# Designing a nanobody against a cyanobacterial glycosyl transferase domain

The target is a glycosyl transferase family 28 C-terminal domain-containing protein from Cyanophyceae, possibly just one domain of it. The site spans helices and loops, mixing hydrophobic patches with polar side chains.

Target sequence: MITVTLGTIPFAFNRAIDWLERLLSAGVISESVFVQHGTTDVSILAKYSFVTTTPIVETSFLMKTIGESRLIVSHAGQGLTRGLAAQGACFILVPRLSRYNEHIDDHQLWFARGVEKLGITHCTSLDNFEQAVKCPPPSFKGQIFDEPRLAEHLMQIYPR

Starting nanobody: QVQLVESGGGLVQAGGSLRLSCAASGRTFNIYYMGWFRQAPGKEREFVAAIEWSDGSTYYADSVKGRFTISRDNAKNTVYLQMNSLKPEDTAVYYCAALVYDTDDLFADEIFYWGQGTQVTVSS

Predicted starting complex, target first:
């Protein structure tokens, strides 16, 4: 099973859903998919019987679903990424970008770049996303920097 | 866990000014951004402005740059939106928002809290 988590912020992440639909329609993904999508419209996925969608889930359900998944596709939220790394999950990040009105700023991109040196994969193009789904990175287990304002700290290391 | 209380909305003529206020209470130590969204009738809620709570960095939607100014009072956990040179297209319900990281949960992620909204009406 593949799990996709987009967070719950009030910015649509249509690009991630379009990428997912592209891989479903091409048969690149042919297994069960669980999508936690927040405020993002997922109606284009309704035609795929293997795809289950929900706006919001409890943490306990998400933890169980992650344990059953061979790959997690996650927006580059710092809290969720910390949790995935602590569980030793196999995951890739798709950072939200401010130029597409997916967030207030590019802090998810700066975070994803900041943790890349730890071996955590992120994707900013459809081609990179497809390759990462076909050939997932190894599972990552580790403690990511555990401070409030982690994006701010990474900006000091990796300026905008 | 965070409560937001807005004030300062109203009716104003085009070219006029308004100042919105939003006070935060509850578990405010985890606030990352505070800011404003707006929703015009029949439209989706859109981002207006935000301020990063730790360092005071400001961010604006292109439609309001140069006209709106966001500021904060950390002692009062309050954010302000000074709206100058108002246009009829600025007419909307303005919502205060806070972006919070919940560090008590391993999988806690970016969470937005919302105020009740305050009406701003700009007459031509």

Structures and outcomes here are all computed, and none comes from an assay. Numbering is sequential along each chain and follows no antibody scheme.

Initially, the nanobody's framework covers target P10 and F11, while CDR1 and CDR2 meet target I104 and D105. CDR3 reaches the helical surface around target L80 and the polar region around target H103. This design is the first baseline.

## 1. Y101L and L106V

In CDR3, Y101 packs against and hydrogen-bonds to target Q78, while L106 rests on target G83. The variant is expected to be a much stronger binder and becomes the baseline.

L101 now lies against target H107, and V106 only grazes target R82. Binder D105 leaves target T59. Leucine may fit beside the histidine better than tyrosine does, but the two mutations cannot be credited separately.

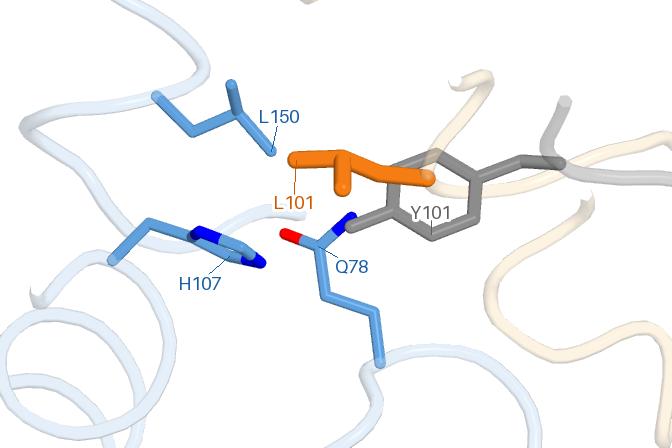
Y101L, with the old side chain in gray, the new one in orange, and target Q78, H107 and L150 in blue. In every panel, a dashed line is a polar contact in that particular model; some don't hold up in repeat predictions, and the text doesn't count them.

## 2. L101H

Histidine replaces the CDR3 leucine lying against target H107. Predicted affinity falls sharply, so leucine stays.

H101 turns to target Q78 and hydrogen-bonds to target D146, while binder Y32 loses contact with target H107. The new bond apparently cannot make up for the packing that a nonpolar side chain supports here.

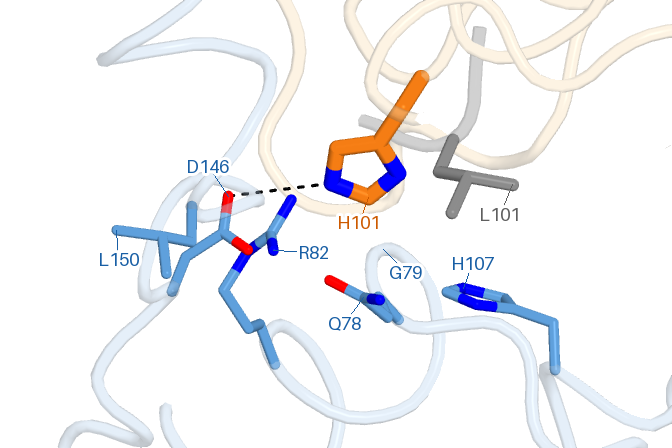
L101H among target Q78, R82, H107 and D146.

## 3. D104G

D104 in CDR3 has no consistent partner on the target. Glycine here is predicted to stabilize the complex and joins the baseline.

G104 just brushes target R82 and E147, and binder D102 gains contact with target G79. Removing a charge near target E147, or freeing the backbone, may let the loop settle better.

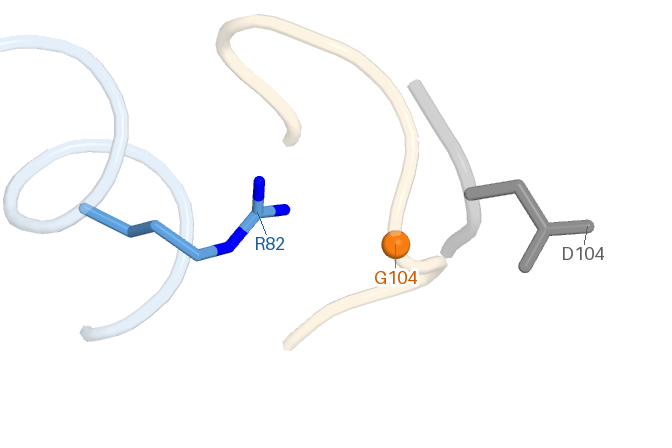
D104G beside target R82.

## 4. F107N and F112M

CDR3's F107 nestles among target T59, M63, I66, L80, G83, L84 and Q87, and its F112 covers target I9, P10 and F11. Replacing both is expected to hurt, and the baseline stands.

N107 reaches only target T59 and M63, and M112 only target P10. Binder Y33 also loses target D105. Poorer coverage of the hydrophobic patches is the likely cost, though either mutation could dominate.

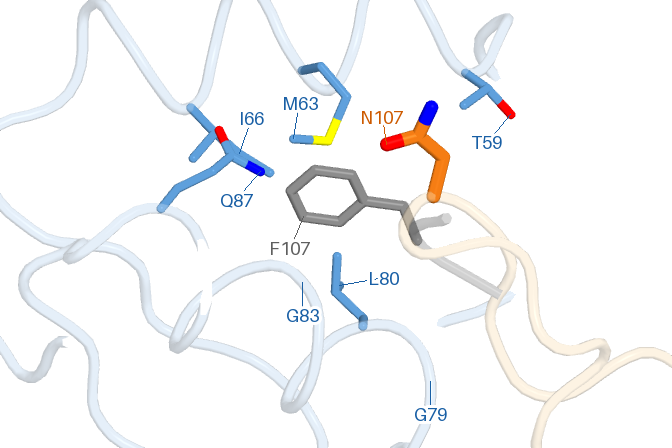
F107N amid target T59, M63, I66, L80 and Q87.

## 5. E110H

E110 in CDR3 hydrogen-bonds to target H103, H107 and Q108. With histidine there, the nanobody is expected to be a much weaker binder, so glutamate is retained.

No reliable bound arrangement emerges. A carboxylate can accept hydrogen bonds from several directions, and a histidine ring probably cannot reproduce that geometry or charge.

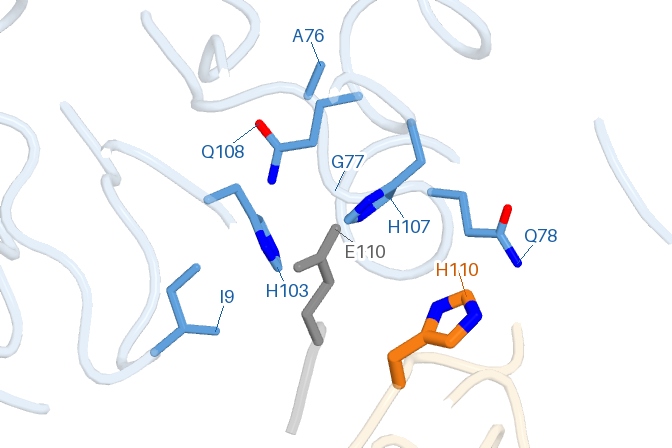
E110H overlaid on the baseline pose, with target H103, H107 and Q108.

## 6. S54Y and F107Y

Tyrosine replaces both S54 in CDR2, which makes no lasting contact, and F107, which sits between target M63, I66 and L80. The pair is predicted to destabilize the complex severely and is dropped.

The nanobody cannot be placed with confidence, so contacts offer no explanation. Extra bulk at 54, the hydroxyl at 107, or their combination could be responsible.

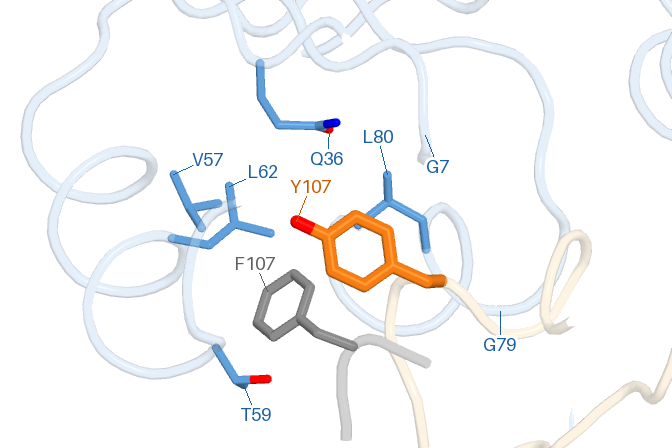
F107Y superimposed on the baseline pose, near target T59, L62, G79 and L80.

## 7. Y33N

In CDR1, Y33 leans on target I104 and D105 and hydrogen-bonds to the latter. Asparagine is expected to hurt badly and is not kept.

N33 scarcely reaches either residue. The nanobody shifts, and CDR3 loses contacts with target Q78, G79 and R82. This suggests that the ring helps orient the whole binder.

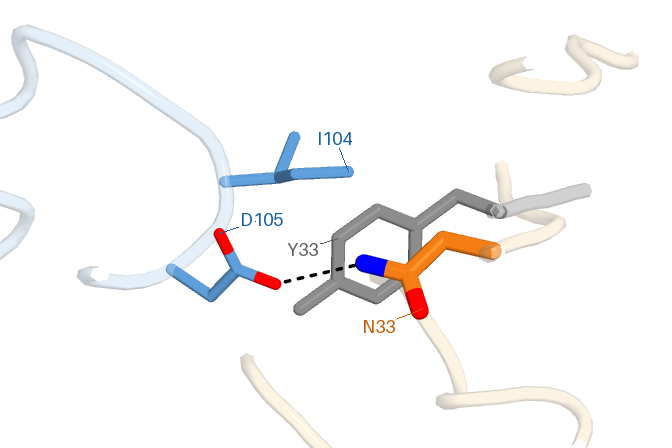
Y33N next to target I104 and D105.

## 8. Y33F and V106P

Binder Y33, bonded to target D105, loses its hydroxyl, and proline replaces CDR3's V106, which skims target T59 and M63. Predicted affinity rises, and both mutations enter the baseline.

F33 still packs against target I104 and D105, and binder Y32 gains contact with that aspartate. P106 only brushes target T59. The hydrogen bond from position 33 thus looks dispensable. Proline may also steady the loop, but the gain belongs to the pair.

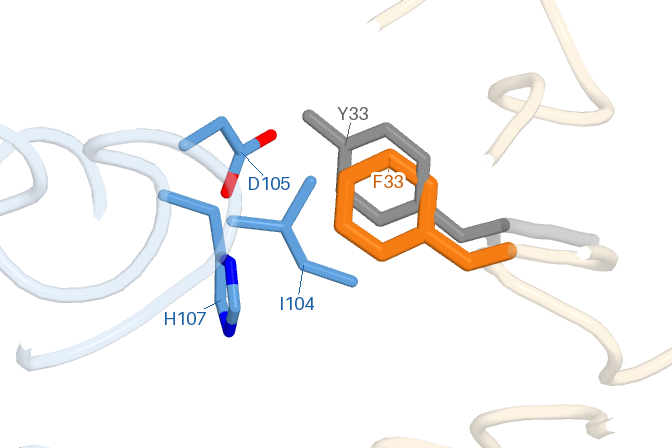
Y33F with target I104, D105 and H107.

## 9. E52K and F107Y

CDR2's E52 forms a salt bridge with target R160 but sits near the like charge of target D105. Binder F107 occupies the helical patch around target L80. Predicted affinity is essentially unchanged, and the baseline remains.

K52 bridges to target D105 instead. Y107 keeps most of the packing and hydrogen-bonds to target Q87 and the backbone of target G83. Each may be an even trade, or their effects may cancel. Tyrosine can evidently fit at 107 in this background, which casts some suspicion on S54Y in variant 6.

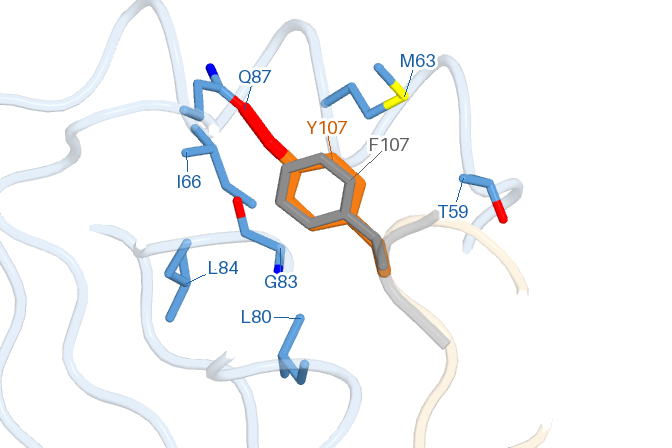
F107Y surrounded by target M63, I66, L80, G83 and Q87.

## 10. F33W and L99Y

Binder F33 rests on target I104 and D105, while L99 in CDR3 lightly touches target I9, H103 and H107. Enlarging both is predicted to destabilize the complex greatly, and neither is adopted.

Y99 packs against and hydrogen-bonds to both histidines, but W33 keeps only target I104. Binder Y32 loses target D105, and CDR3 gives up contacts with target G79 and R82. The larger rings may prop the surfaces apart.

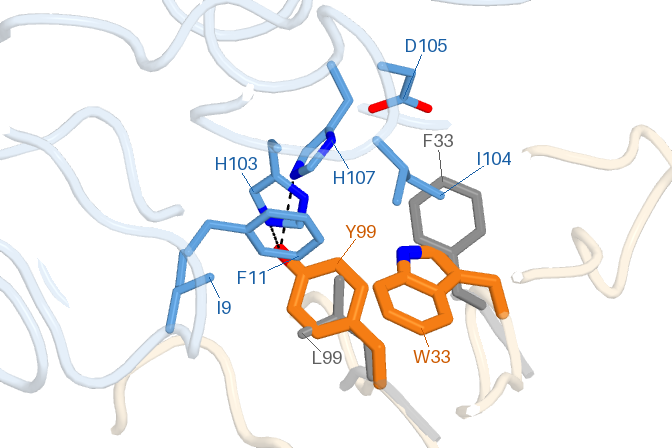
L99Y and F33W near target I9, H103, I104, D105 and H107.

## 11. Y32D and F112I

CDR1's Y32 hydrogen-bonds to target D105 and packs against it and target H107. Binder F112 covers target I9, P10 and F11. Predicted affinity falls steeply, leaving the baseline in place.

The pose moves, D32 finds no stable partner, and I112 merely grazes target I104. Repulsion between binder D32 and target D105 could contribute, as could the loss of either ring.

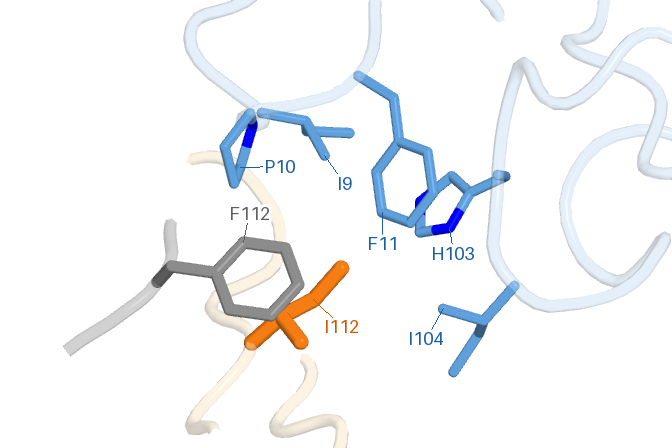
F112I with target I9, P10, F11 and I104.

## 12. E110L and F112V

Aliphatic side chains replace binder E110, bonded to target H103, H107 and Q108, and binder F112, seated around target P10. This variant is expected to be a far weaker binder and is discarded.

Its binding geometry is uncertain. Leucine cannot make glutamate's hydrogen bonds, which fits the E110H result, although the small valine may cost packing too.

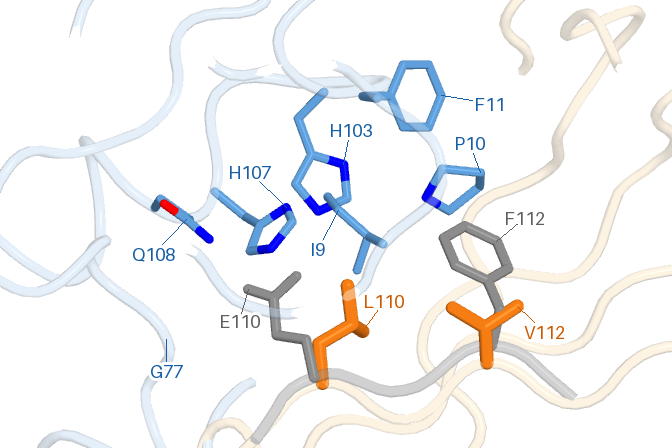
E110L and F112V laid onto the baseline pose, with target P10, F11, H103, H107 and Q108.

## 13. F33V and F112L

Binder F33 lies on target I104 and D105, and binder F112 on the target loop from I9 to F11. Shrinking both is expected to hurt greatly, so the phenylalanines stay.

No dependable pose results. Since both replacements are nonpolar, hydrophobicity alone seems insufficient, and ring size or shape probably matters at one position or both.

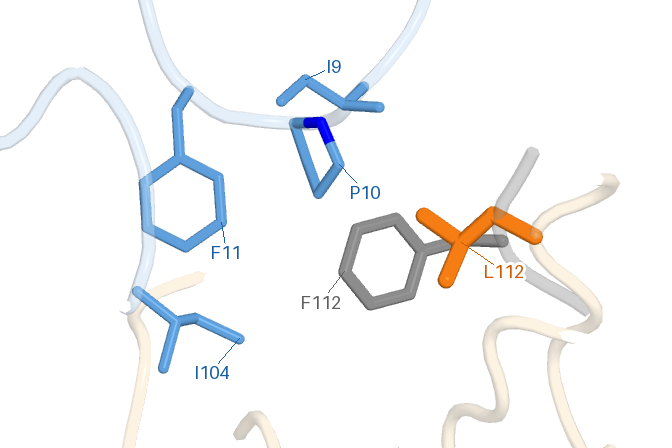
F112L overlaid on the baseline pose, beside target I9, P10, F11 and I104.

## 14. F29R

F29 in CDR1 lies against target R149 and makes a backbone hydrogen bond to it. Predicted affinity holds about level, and the baseline is unchanged.

R29 hardly touches target R149, and binder D102 loses contact with target Q78. These interactions apparently contribute little, though the contacts do not show why.

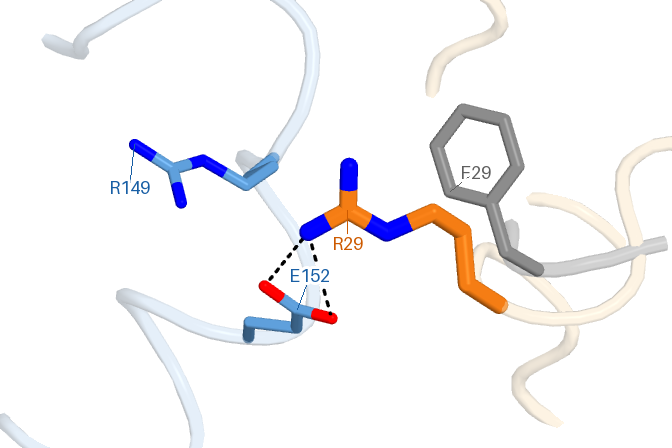
F29R near target R149 and E152.

## 15. Y32R and L101F

Binder Y32 engages target D105 and H107, while binder L101 sits against target Q78 and H107. The variant is expected to be a weaker binder and is set aside.

R32 only skims target A151, and F101 keeps just target H107. Binder D109 gains contacts with target G77 and L80, but other CDR3 contacts with target Q78, G79 and R82 disappear. Losing the tyrosine or crowding position 101 may disturb the loop.

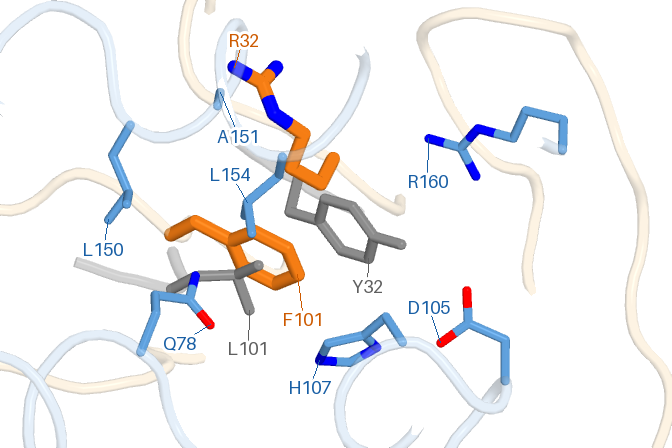
Y32R and L101F with target Q78, D105, H107 and A151.

## 16. N30Q and D109I

N30 in CDR1 brushes target R149. D109 in CDR3 hydrogen-bonds to target H75 and packs against it and target L80. Predicted affinity falls a long way, and neither mutation is carried forward.

The complex has no trustworthy pose. Losing the bond to target H75 seems a likelier cause than the conservative change at 30, but neither is tested alone.

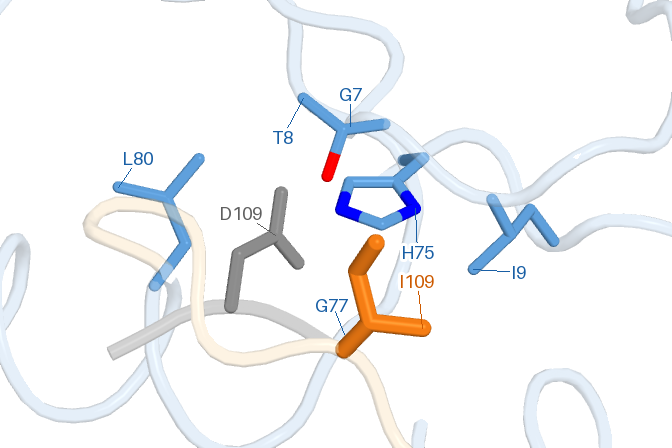
D109I superimposed on the baseline pose, with target H75, G77 and L80.

## The final design

The best design is variant 8, expected to be a much stronger binder than the starting nanobody. Relative to the start, it carries Y33F, Y101L, D104G and L106P.

Final sequence: QVQLVESGGGLVQAGGSLRLSCAASGRTFNIYFMGWFRQAPGKEREFVAAIEWSDGSTYYADSVKGRFTISRDNAKNTVYLQMNSLKPEDTAVYYCAALVLDTGDPFADEIFYWGQGTQVTVSS

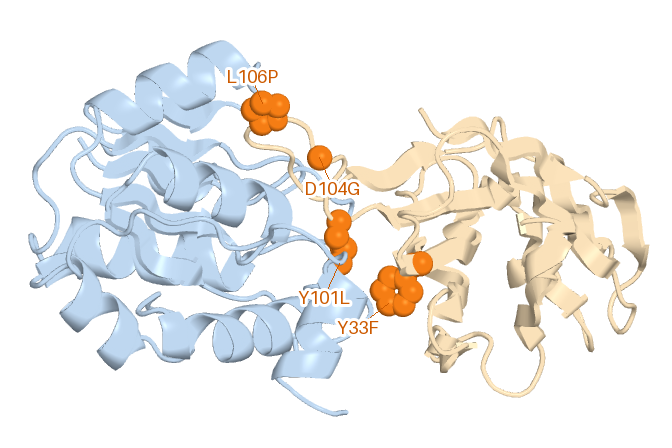
The final complex, with the target in pale blue, the binder in pale orange, and side chains that differ from the start as orange spheres.

## What this target wants from a binder

The predictions favor aromatic rings on the hydrophobic patches. Binder F107 fills the space around target M63, I66 and L80, and binder F33 lies on target I104. Binder F112 covers target I9 to F11, alongside the untested framework residues F37, F47 and W114. Binder Y32, against target D105 and H107, also looks worth keeping. Of these positions only 33 is mutated alone, so the evidence for the others is less direct.

In the polar region, they favor acidic side chains facing the histidines. The clearest case is binder E110 at target H103, H107 and Q108, and binder D109 at target H75 is a probable second. Elsewhere in CDR3, the preferred combination is leucine at 101, glycine at 104 and proline at 106.

The predictions argue against removing those rings or carboxylates, placing histidine at 101, or enlarging 33 and 99 together. Here, new hydrogen bonds do not raise predicted affinity when the surrounding packing is lost.